A phenylalanine, flanked in sequence by aspartates, sat on a helix of aldolase, the target in this study. Its ring and the nonpolar side chains nearby formed a patch bordered by charged residues, and a helical minibinder of 71 residues was modelled against it.

Target sequence: MAGRPVAPRNRNKEPTVMSNGFDERKTAAEAKFRHDEEFKFKVTARRNKMLGLWAAGLMNIEGADAEAYAKQVVISDFDEPGDDDVLRKVLGDLQANGRSEGETDVRRQMDSLLDQAKADLMQE

Starting binder sequence: SPELEFERFVALVEARYRELLRESRENPGVSSESLTRRFADHIRAEARDGDPAPRDFAERAIPHFRRRLAQ

A model of the two together, with the target as the first chain:
């Protein structure tokens, strides 16, 4: 009832031990992402690789070809700060391959994978 | 030595990519060819012999950097 996961900007404070432990890890990962440039680069690269593999799966690209596609997605983010180039590449490739995913679908996936990458790299 | 994990290598490449793009914008007299050569030399030197993943990534990043400078 009162044990909600961390909601936007951590206003959802719930005192259960497991809930507090999860919120504490997510809050630490978010702080590190903002203040640690090397961590930010690694998290973003891992997110982009996972996004590329996700999109490759939707396009029925497998094996070494999927890995190659994911590398192209990672490199597409190098041009400018922010996510616009990655978004345009992945969305455009999906549409060129007959997929119906829209900008909102790709952005939702990018957000989910960023949180996952933060959590994964905090456990190294 | 495995000091460079692949993801650390990717971060190094991104950092160098953006540094040289910034140099290009701040120093219009430096040629795109010179910047591309410096980028390529640096990241190839960081990619170890006998390890194909960093080498393959570097060789994909170099033409992307060249194209970006041409825009």

The binder's first and third helices met the target around that phenylalanine, Phe78. Each trial made one replacement in the template, meaning the best design up to that point. Nothing was measured at the bench: the structures were predicted, and each effect was judged from a computed assessment of the interface.

## Trial 1: His64→Trp

His64, on the binder's third helix, rested against target Ile75. With tryptophan in its place, the design ranked lower, and the starting template was kept. The new ring met target Phe78 and the binder adopted a different pose, suggesting that the original arrangement did not easily accommodate so large a side chain.

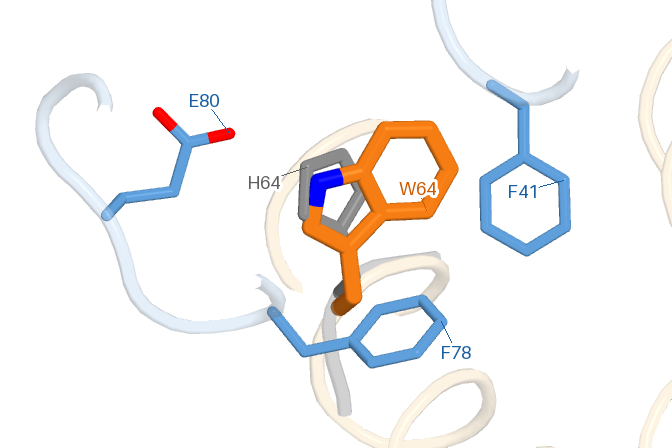
His64→Trp near target Phe41, Phe78 and Glu80, with the old binder laid onto the new pose, the old side chain gray, the new one orange and target residues blue. Only one of the repeated predictions is pictured each time, with dashes for its possible hydrogen bonds; a bond that most other predictions lack is treated as absent in the text.

## Trial 2: Leu21→Pro

Leu21, on the binder's first helix, only grazed target Asp79. Its replacement by proline was predicted to impair binding severely and was discarded. The variant could not be placed on the target with confidence. Proline lacks the backbone amide hydrogen that helices use for hydrogen bonding, so it probably disturbed the helix itself.

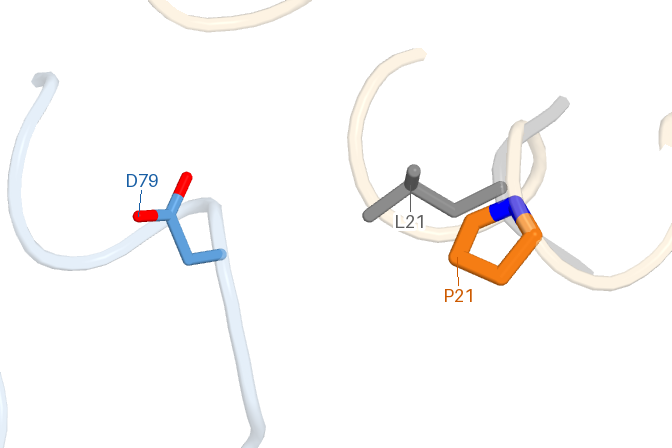
Leu21→Pro beside target Asp79, with the variant laid onto the earlier pose.

## Trial 3: Glu7→Leu

Glu7, on the binder's first helix, formed a salt bridge with target Arg46 but lay near the like charge of Glu124. Leucine greatly improved predicted binding, and this design became the template.

Leu7 nestled against target Lys42, Ala45 and Arg46. Binder Glu3 gained salt bridges to target Arg46 and Lys49, while binder Val10 reached target Ala45. Lysine and arginine carry their charges on hydrocarbon stems, and leucine probably exploited that nonpolar surface while removing a repulsion.

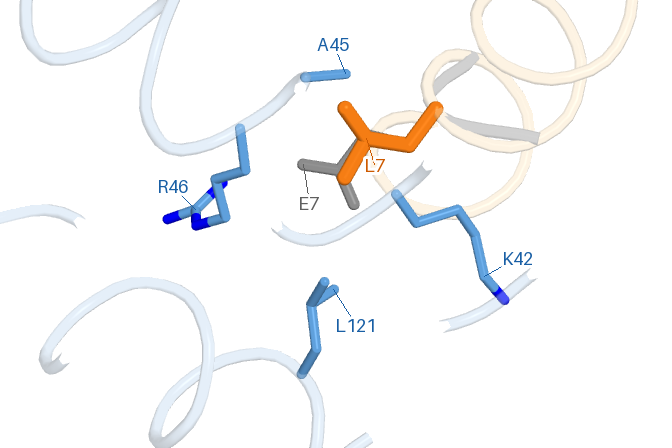
Glu7→Leu among target Lys42, Ala45, Arg46 and Leu121, with the old binder laid onto the new pose.

## Trial 4: Val10→Phe

Val10, on the binder's first helix, touched target Ala45 and Phe78. The phenylalanine variant ranked far lower, so valine stayed. No reliable pose emerged, perhaps because a rigid aromatic ring needed more room than the gap between the helices offered.

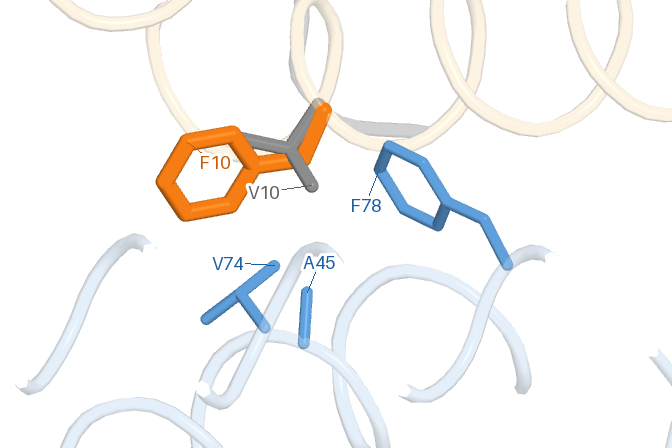
Val10→Phe with target Ala45, Val74 and Phe78.

## Trial 5: Phe57→Tyr

Phe57, on the binder's third helix, lay against target Lys71, Val74, Ile75 and Phe78. Predicted binding fell sharply with tyrosine, which was not retained. The position of the binder became uncertain. Tyrosine adds only a hydroxyl, but in these largely nonpolar surroundings that group may have been crowded or left without a hydrogen-bond partner.

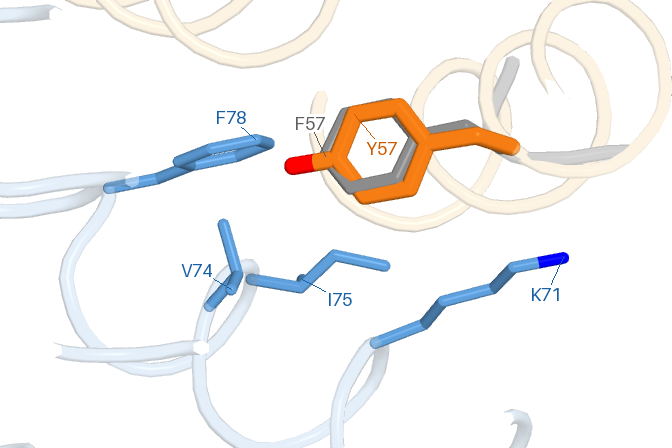
Phe57→Tyr with target Lys71, Val74, Ile75 and Phe78.

## Trial 6: Leu21→Val

Binder Leu21, in marginal contact with target Asp79, was replaced by valine. Predicted binding was essentially unchanged, and the template stood. Val21 made no consistent contact with the target, which supported the idea that proline had harmed the backbone rather than removed a useful contact.

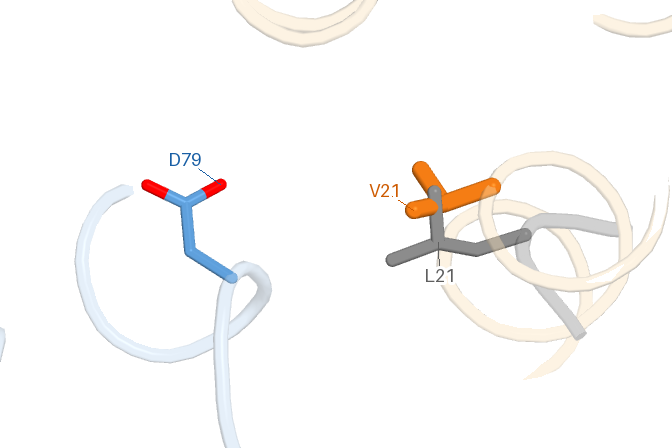
Leu21→Val beside target Asp79.

## Trial 7: Leu7→Ala

Binder Leu7 spanned target Lys42, Ala45 and Arg46. Trimming it to alanine was predicted to impair binding greatly, and leucine remained. Ala7 reached only Lys42, and binder Glu3 lost its salt bridge to target Lys49. A lack of charge was apparently not enough here; the side chain also had to fill the space.

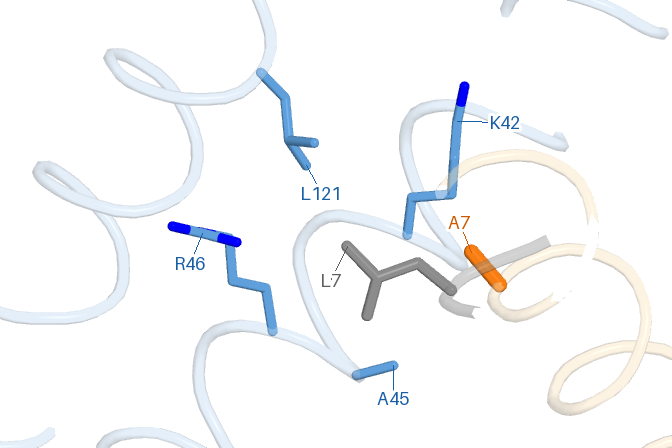
Leu7→Ala with target Lys42, Ala45, Arg46 and Leu121.

## Trial 8: Tyr17→His

Tyr17, on the binder's first helix, touched target Phe78 and Asp79 and formed a hydrogen bond with the latter. Histidine ranked about level with the template and was not adopted. It preserved the Phe78 contact and the hydrogen bond, while binder Arg68 gained a salt bridge to target Glu80. Either polar ring seemed able to serve.

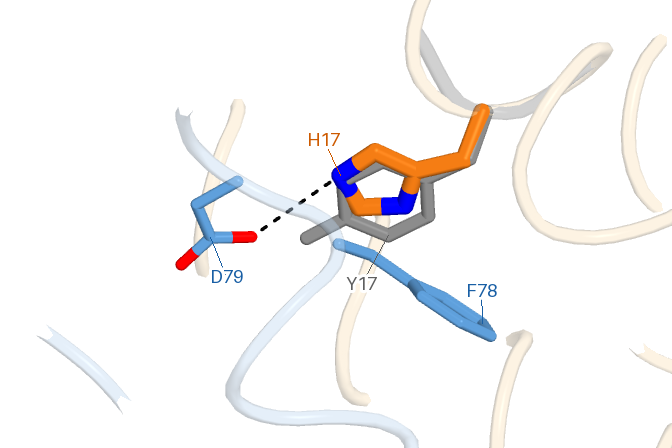
Tyr17→His with target Phe78 and Asp79.

## Trial 9: Leu7→Tyr

Tyrosine replaced binder Leu7 at its contact with target Lys42, Ala45 and Arg46. Predicted binding was much reduced, and the template was kept.

Tyr7 touched the same residues, but binder Glu3 lost its salt bridge to target Lys49 and approached the like charge of Glu124. A hydrogen bond that the template made between binder His64 and target Asp79 also disappeared. The larger ring may have shifted the binder enough to disturb distant contacts.

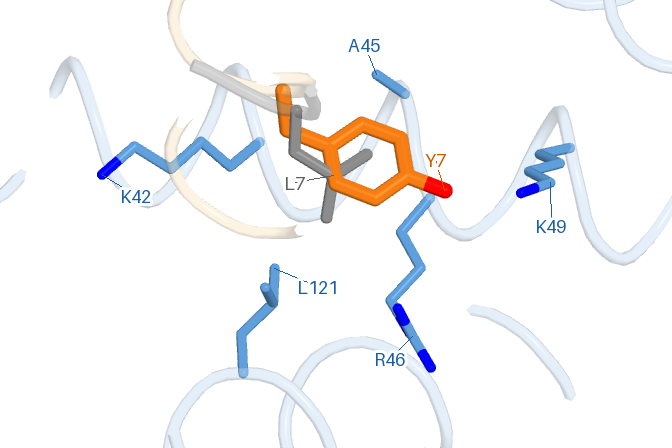
Leu7→Tyr with target Lys42, Ala45, Arg46, Lys49 and Leu121.

## Trial 10: Ala61→Gly

The methyl group of Ala61, on the binder's third helix, met target Ile75. With glycine the design ranked far lower, and alanine was retained. Little of the Ile75 contact survived. Glycine also favors helices much less than alanine does, so both lost packing and a looser helix may have contributed.

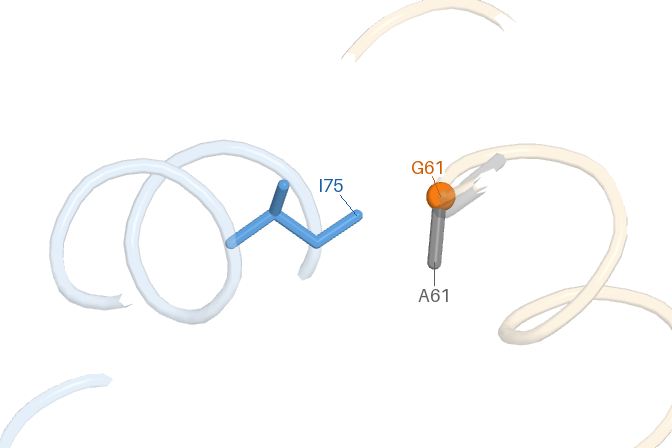
Ala61→Gly opposite target Ile75.

## Trial 11: Leu7→Val

Binder Leu7, still against target Lys42, Ala45 and Arg46, was shortened to valine. This replacement reduced predicted binding and was set aside. Val7 kept Lys42 and Arg46 but missed Ala45, while binder Ala11 gained contact with target Lys42. Partial filling of the site would explain why valine cost less than alanine had.

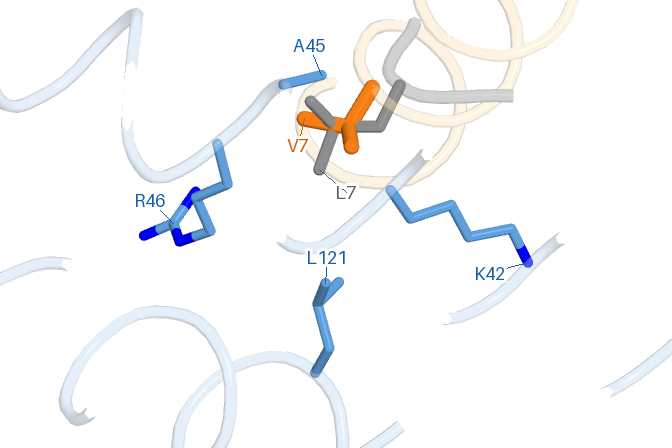
Leu7→Val with target Lys42, Ala45, Arg46 and Leu121.

## Trial 12: Leu7→Asp

Aspartate put a negative charge where binder Leu7 had covered target Lys42, Ala45 and Arg46. The variant ranked far below the template and was dropped.

Like the original glutamate, Asp7 paired with target Arg46 and sat near Glu124. Binder Glu3 and His64 lost their bonds to target Lys49 and Asp79, respectively, although binder Arg68 gained a salt bridge to target Glu80. The new ion pairs apparently could not compensate for lost packing and renewed repulsion.

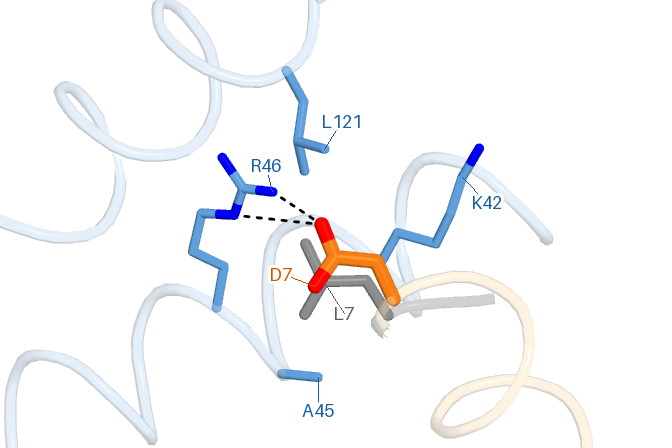
Leu7→Asp with target Lys42, Ala45, Arg46 and Leu121.

## Trial 13: Leu4→Met

Leu4, near the start of the binder's first helix, merely brushed target Lys42, Leu121 and Glu124. Methionine was predicted to improve binding and entered the template. It settled against Leu121 and Glu124 at the target's C-terminal end, probably because its longer, flexible chain reached a surface that branched leucine could not.

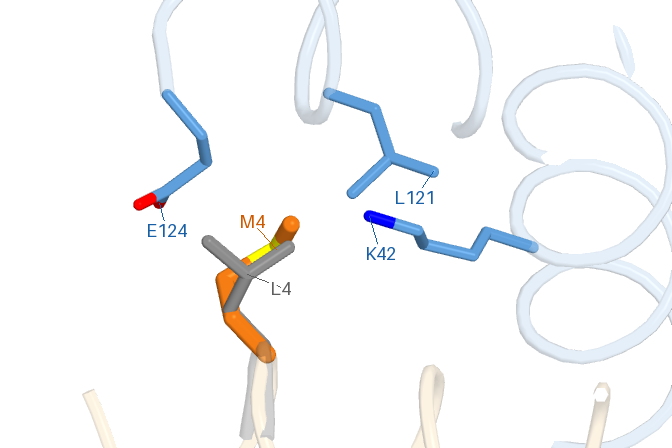
Leu4→Met with target Lys42, Leu121 and Glu124.

## Trial 14: Ala11→Val

Ala11, on the binder's first helix, touched target Phe41. The valine variant ranked higher and became the template. Val11 contacted both Phe41 and Lys42; binder Leu7 also reached target Leu121, and binder Ser1 formed a hydrogen bond with target Glu124. The added methyl groups likely filled spare room and seated the helix more snugly.

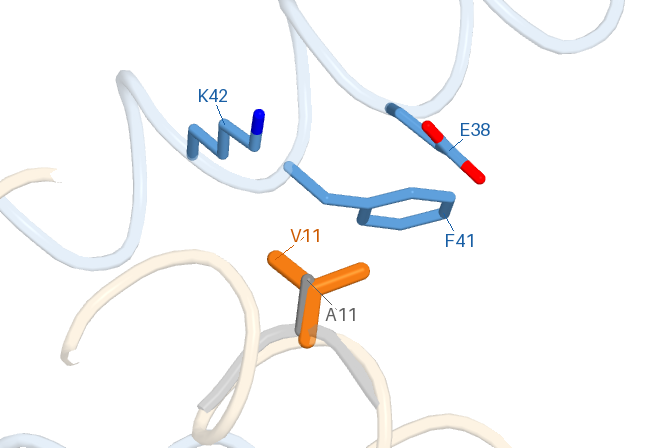
Ala11→Val with target Glu38, Phe41 and Lys42.

## Trial 15: Val10→Ala

In this template, binder Val10 leaned on target Phe78. Alanine left predicted binding about the same and was not carried forward. It scarcely reached Phe78, and binder Ser1 lost its hydrogen bond, while binder Phe6 gained contact with target Lys49. Given the earlier result with phenylalanine, the position appeared to tolerate shrinking much better than enlargement.

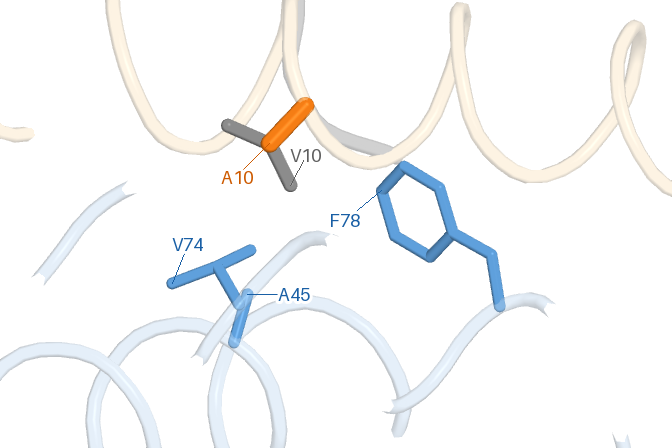
Val10→Ala with target Ala45, Val74 and Phe78.

## Trial 16: Arg68→Leu

Arg68, on the binder's third helix, touched target Asp79 and formed a salt bridge with Glu80. The ranking hardly moved with leucine, so arginine stayed. Leu68 maintained the Asp79 contact, and binder Arg25 took over the pairing with Glu80, which may have offset the loss.

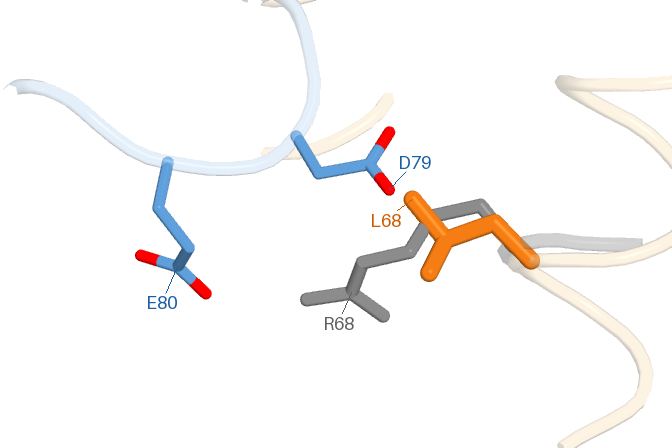
Arg68→Leu with target Asp79 and Glu80.

## Trial 17: Arg60→Trp

Arg60, on the binder's third helix, lay along target Ala68 and Lys71 despite sharing the lysine's positive charge. Tryptophan was predicted to impair binding and was rejected. Its ring touched target Ala68 and Gln72 but no longer Lys71. Packing along that lysine may have been worth more than relief from the repulsion.

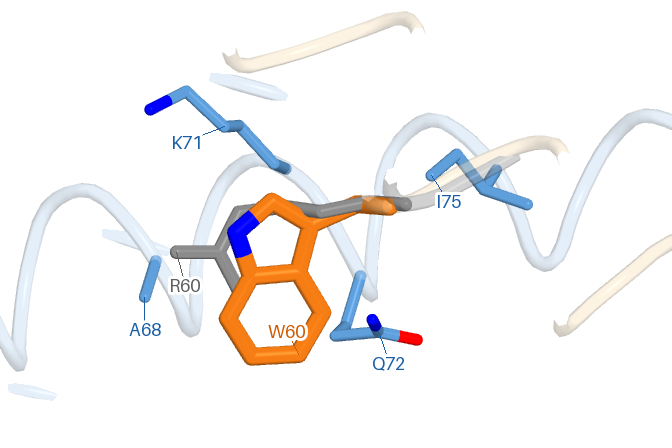
Arg60→Trp with target Ala68, Lys71, Gln72 and Ile75.

## Trial 18: Glu14→Met

Glu14, on the binder's first helix, contacted target Phe78 close to the like charge of Asp77. Methionine made no clear difference to predicted binding, and the template was retained.

Met14 lay against target Phe41 and Phe78, and binder Arg68 gained a salt bridge to target Asp79. However, binder Tyr17 and His64 lost their hydrogen bonds to Asp79, as did binder Arg18 to the backbone of target Glu80. The gains and losses plausibly cancelled.

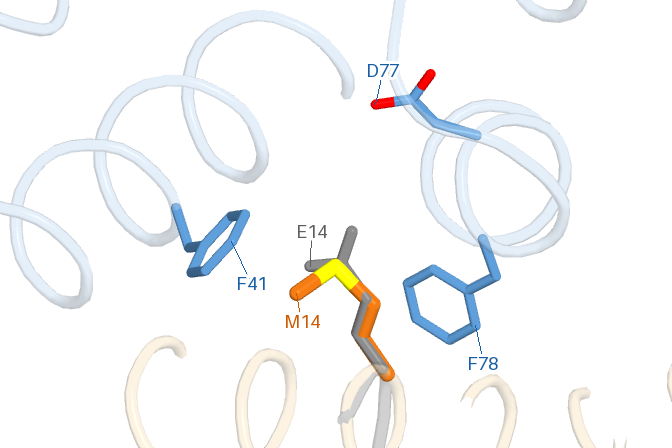
Glu14→Met with target Phe41, Asp77 and Phe78.

## Trial 19: His64→Ser

Binder His64 touched target Ile75 and formed a hydrogen bond with Asp79. With serine, predicted binding was about unchanged, and histidine was kept. Ser64 only skimmed target Gln72 and Ile75, but target Asp79 gained packing from binder Tyr17 and a salbridge-forming partner in binder Arg68. Histidine's contacts thus seemed replaceable, and tryptophan's earlier penalty more likely reflected bulk.

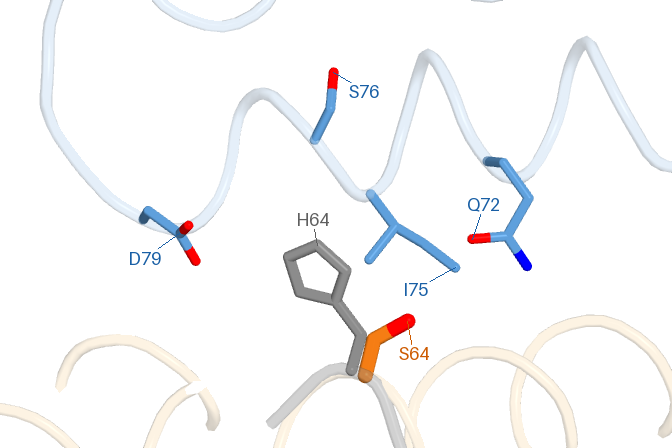
His64→Ser with target Gln72, Ile75, Ser76 and Asp79.

## What the predictions favored

The best design came from trial 14. It carried Glu7→Leu, Leu4→Met and Ala11→Val, ranked far above the start and had a confidently predicted interface.

Final binder sequence: SPEMEFLRFVVLVEARYRELLRESRENPGVSSESLTRRFADHIRAEARDGDPAPRDFAERAIPHFRRRLAQ

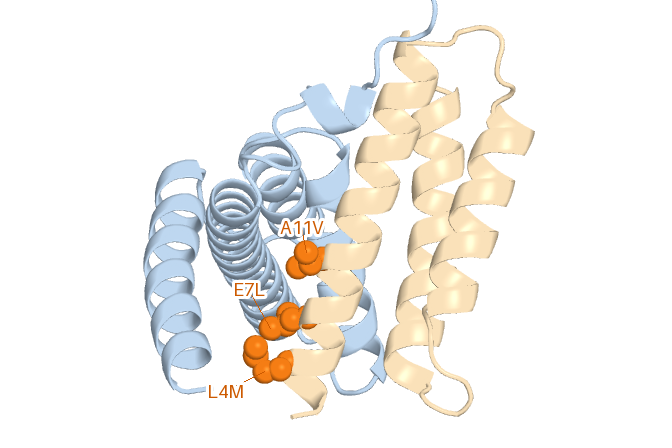
The final complex, with the target pale blue, the binder pale orange and the side chains that differ from the start as orange spheres.

On the binder's first helix, the predictions favored nonpolar side chains of matched size: leucine at position 7 against target Ala45 and the stems of Lys42 and Arg46, methionine at 4 against target Leu121, and valine at 11 against target Phe41 and Lys42. On the third helix, they favored phenylalanine at 57 against target Val74, Ile75 and Phe78, alanine at 61 against Ile75, and arginine over tryptophan at 60.

Polar contacts bordered this core. Binder Glu3 paired with target Arg46 and Lys49, binder Asp56 with target Lys71, and binder Arg18 bonded to the target backbone around Phe78, though none of these was tested by replacement. Binder positions 14, 17 and 68 each tolerated the one alternative tried, and 10, 21 and 64 accepted a smaller residue.

The predictions disfavored acidic, undersized or aromatic replacements at binder position 7, bulky rings at 10 and 64, an added hydroxyl at 57, and helix-weakening proline at 21 or glycine at 61.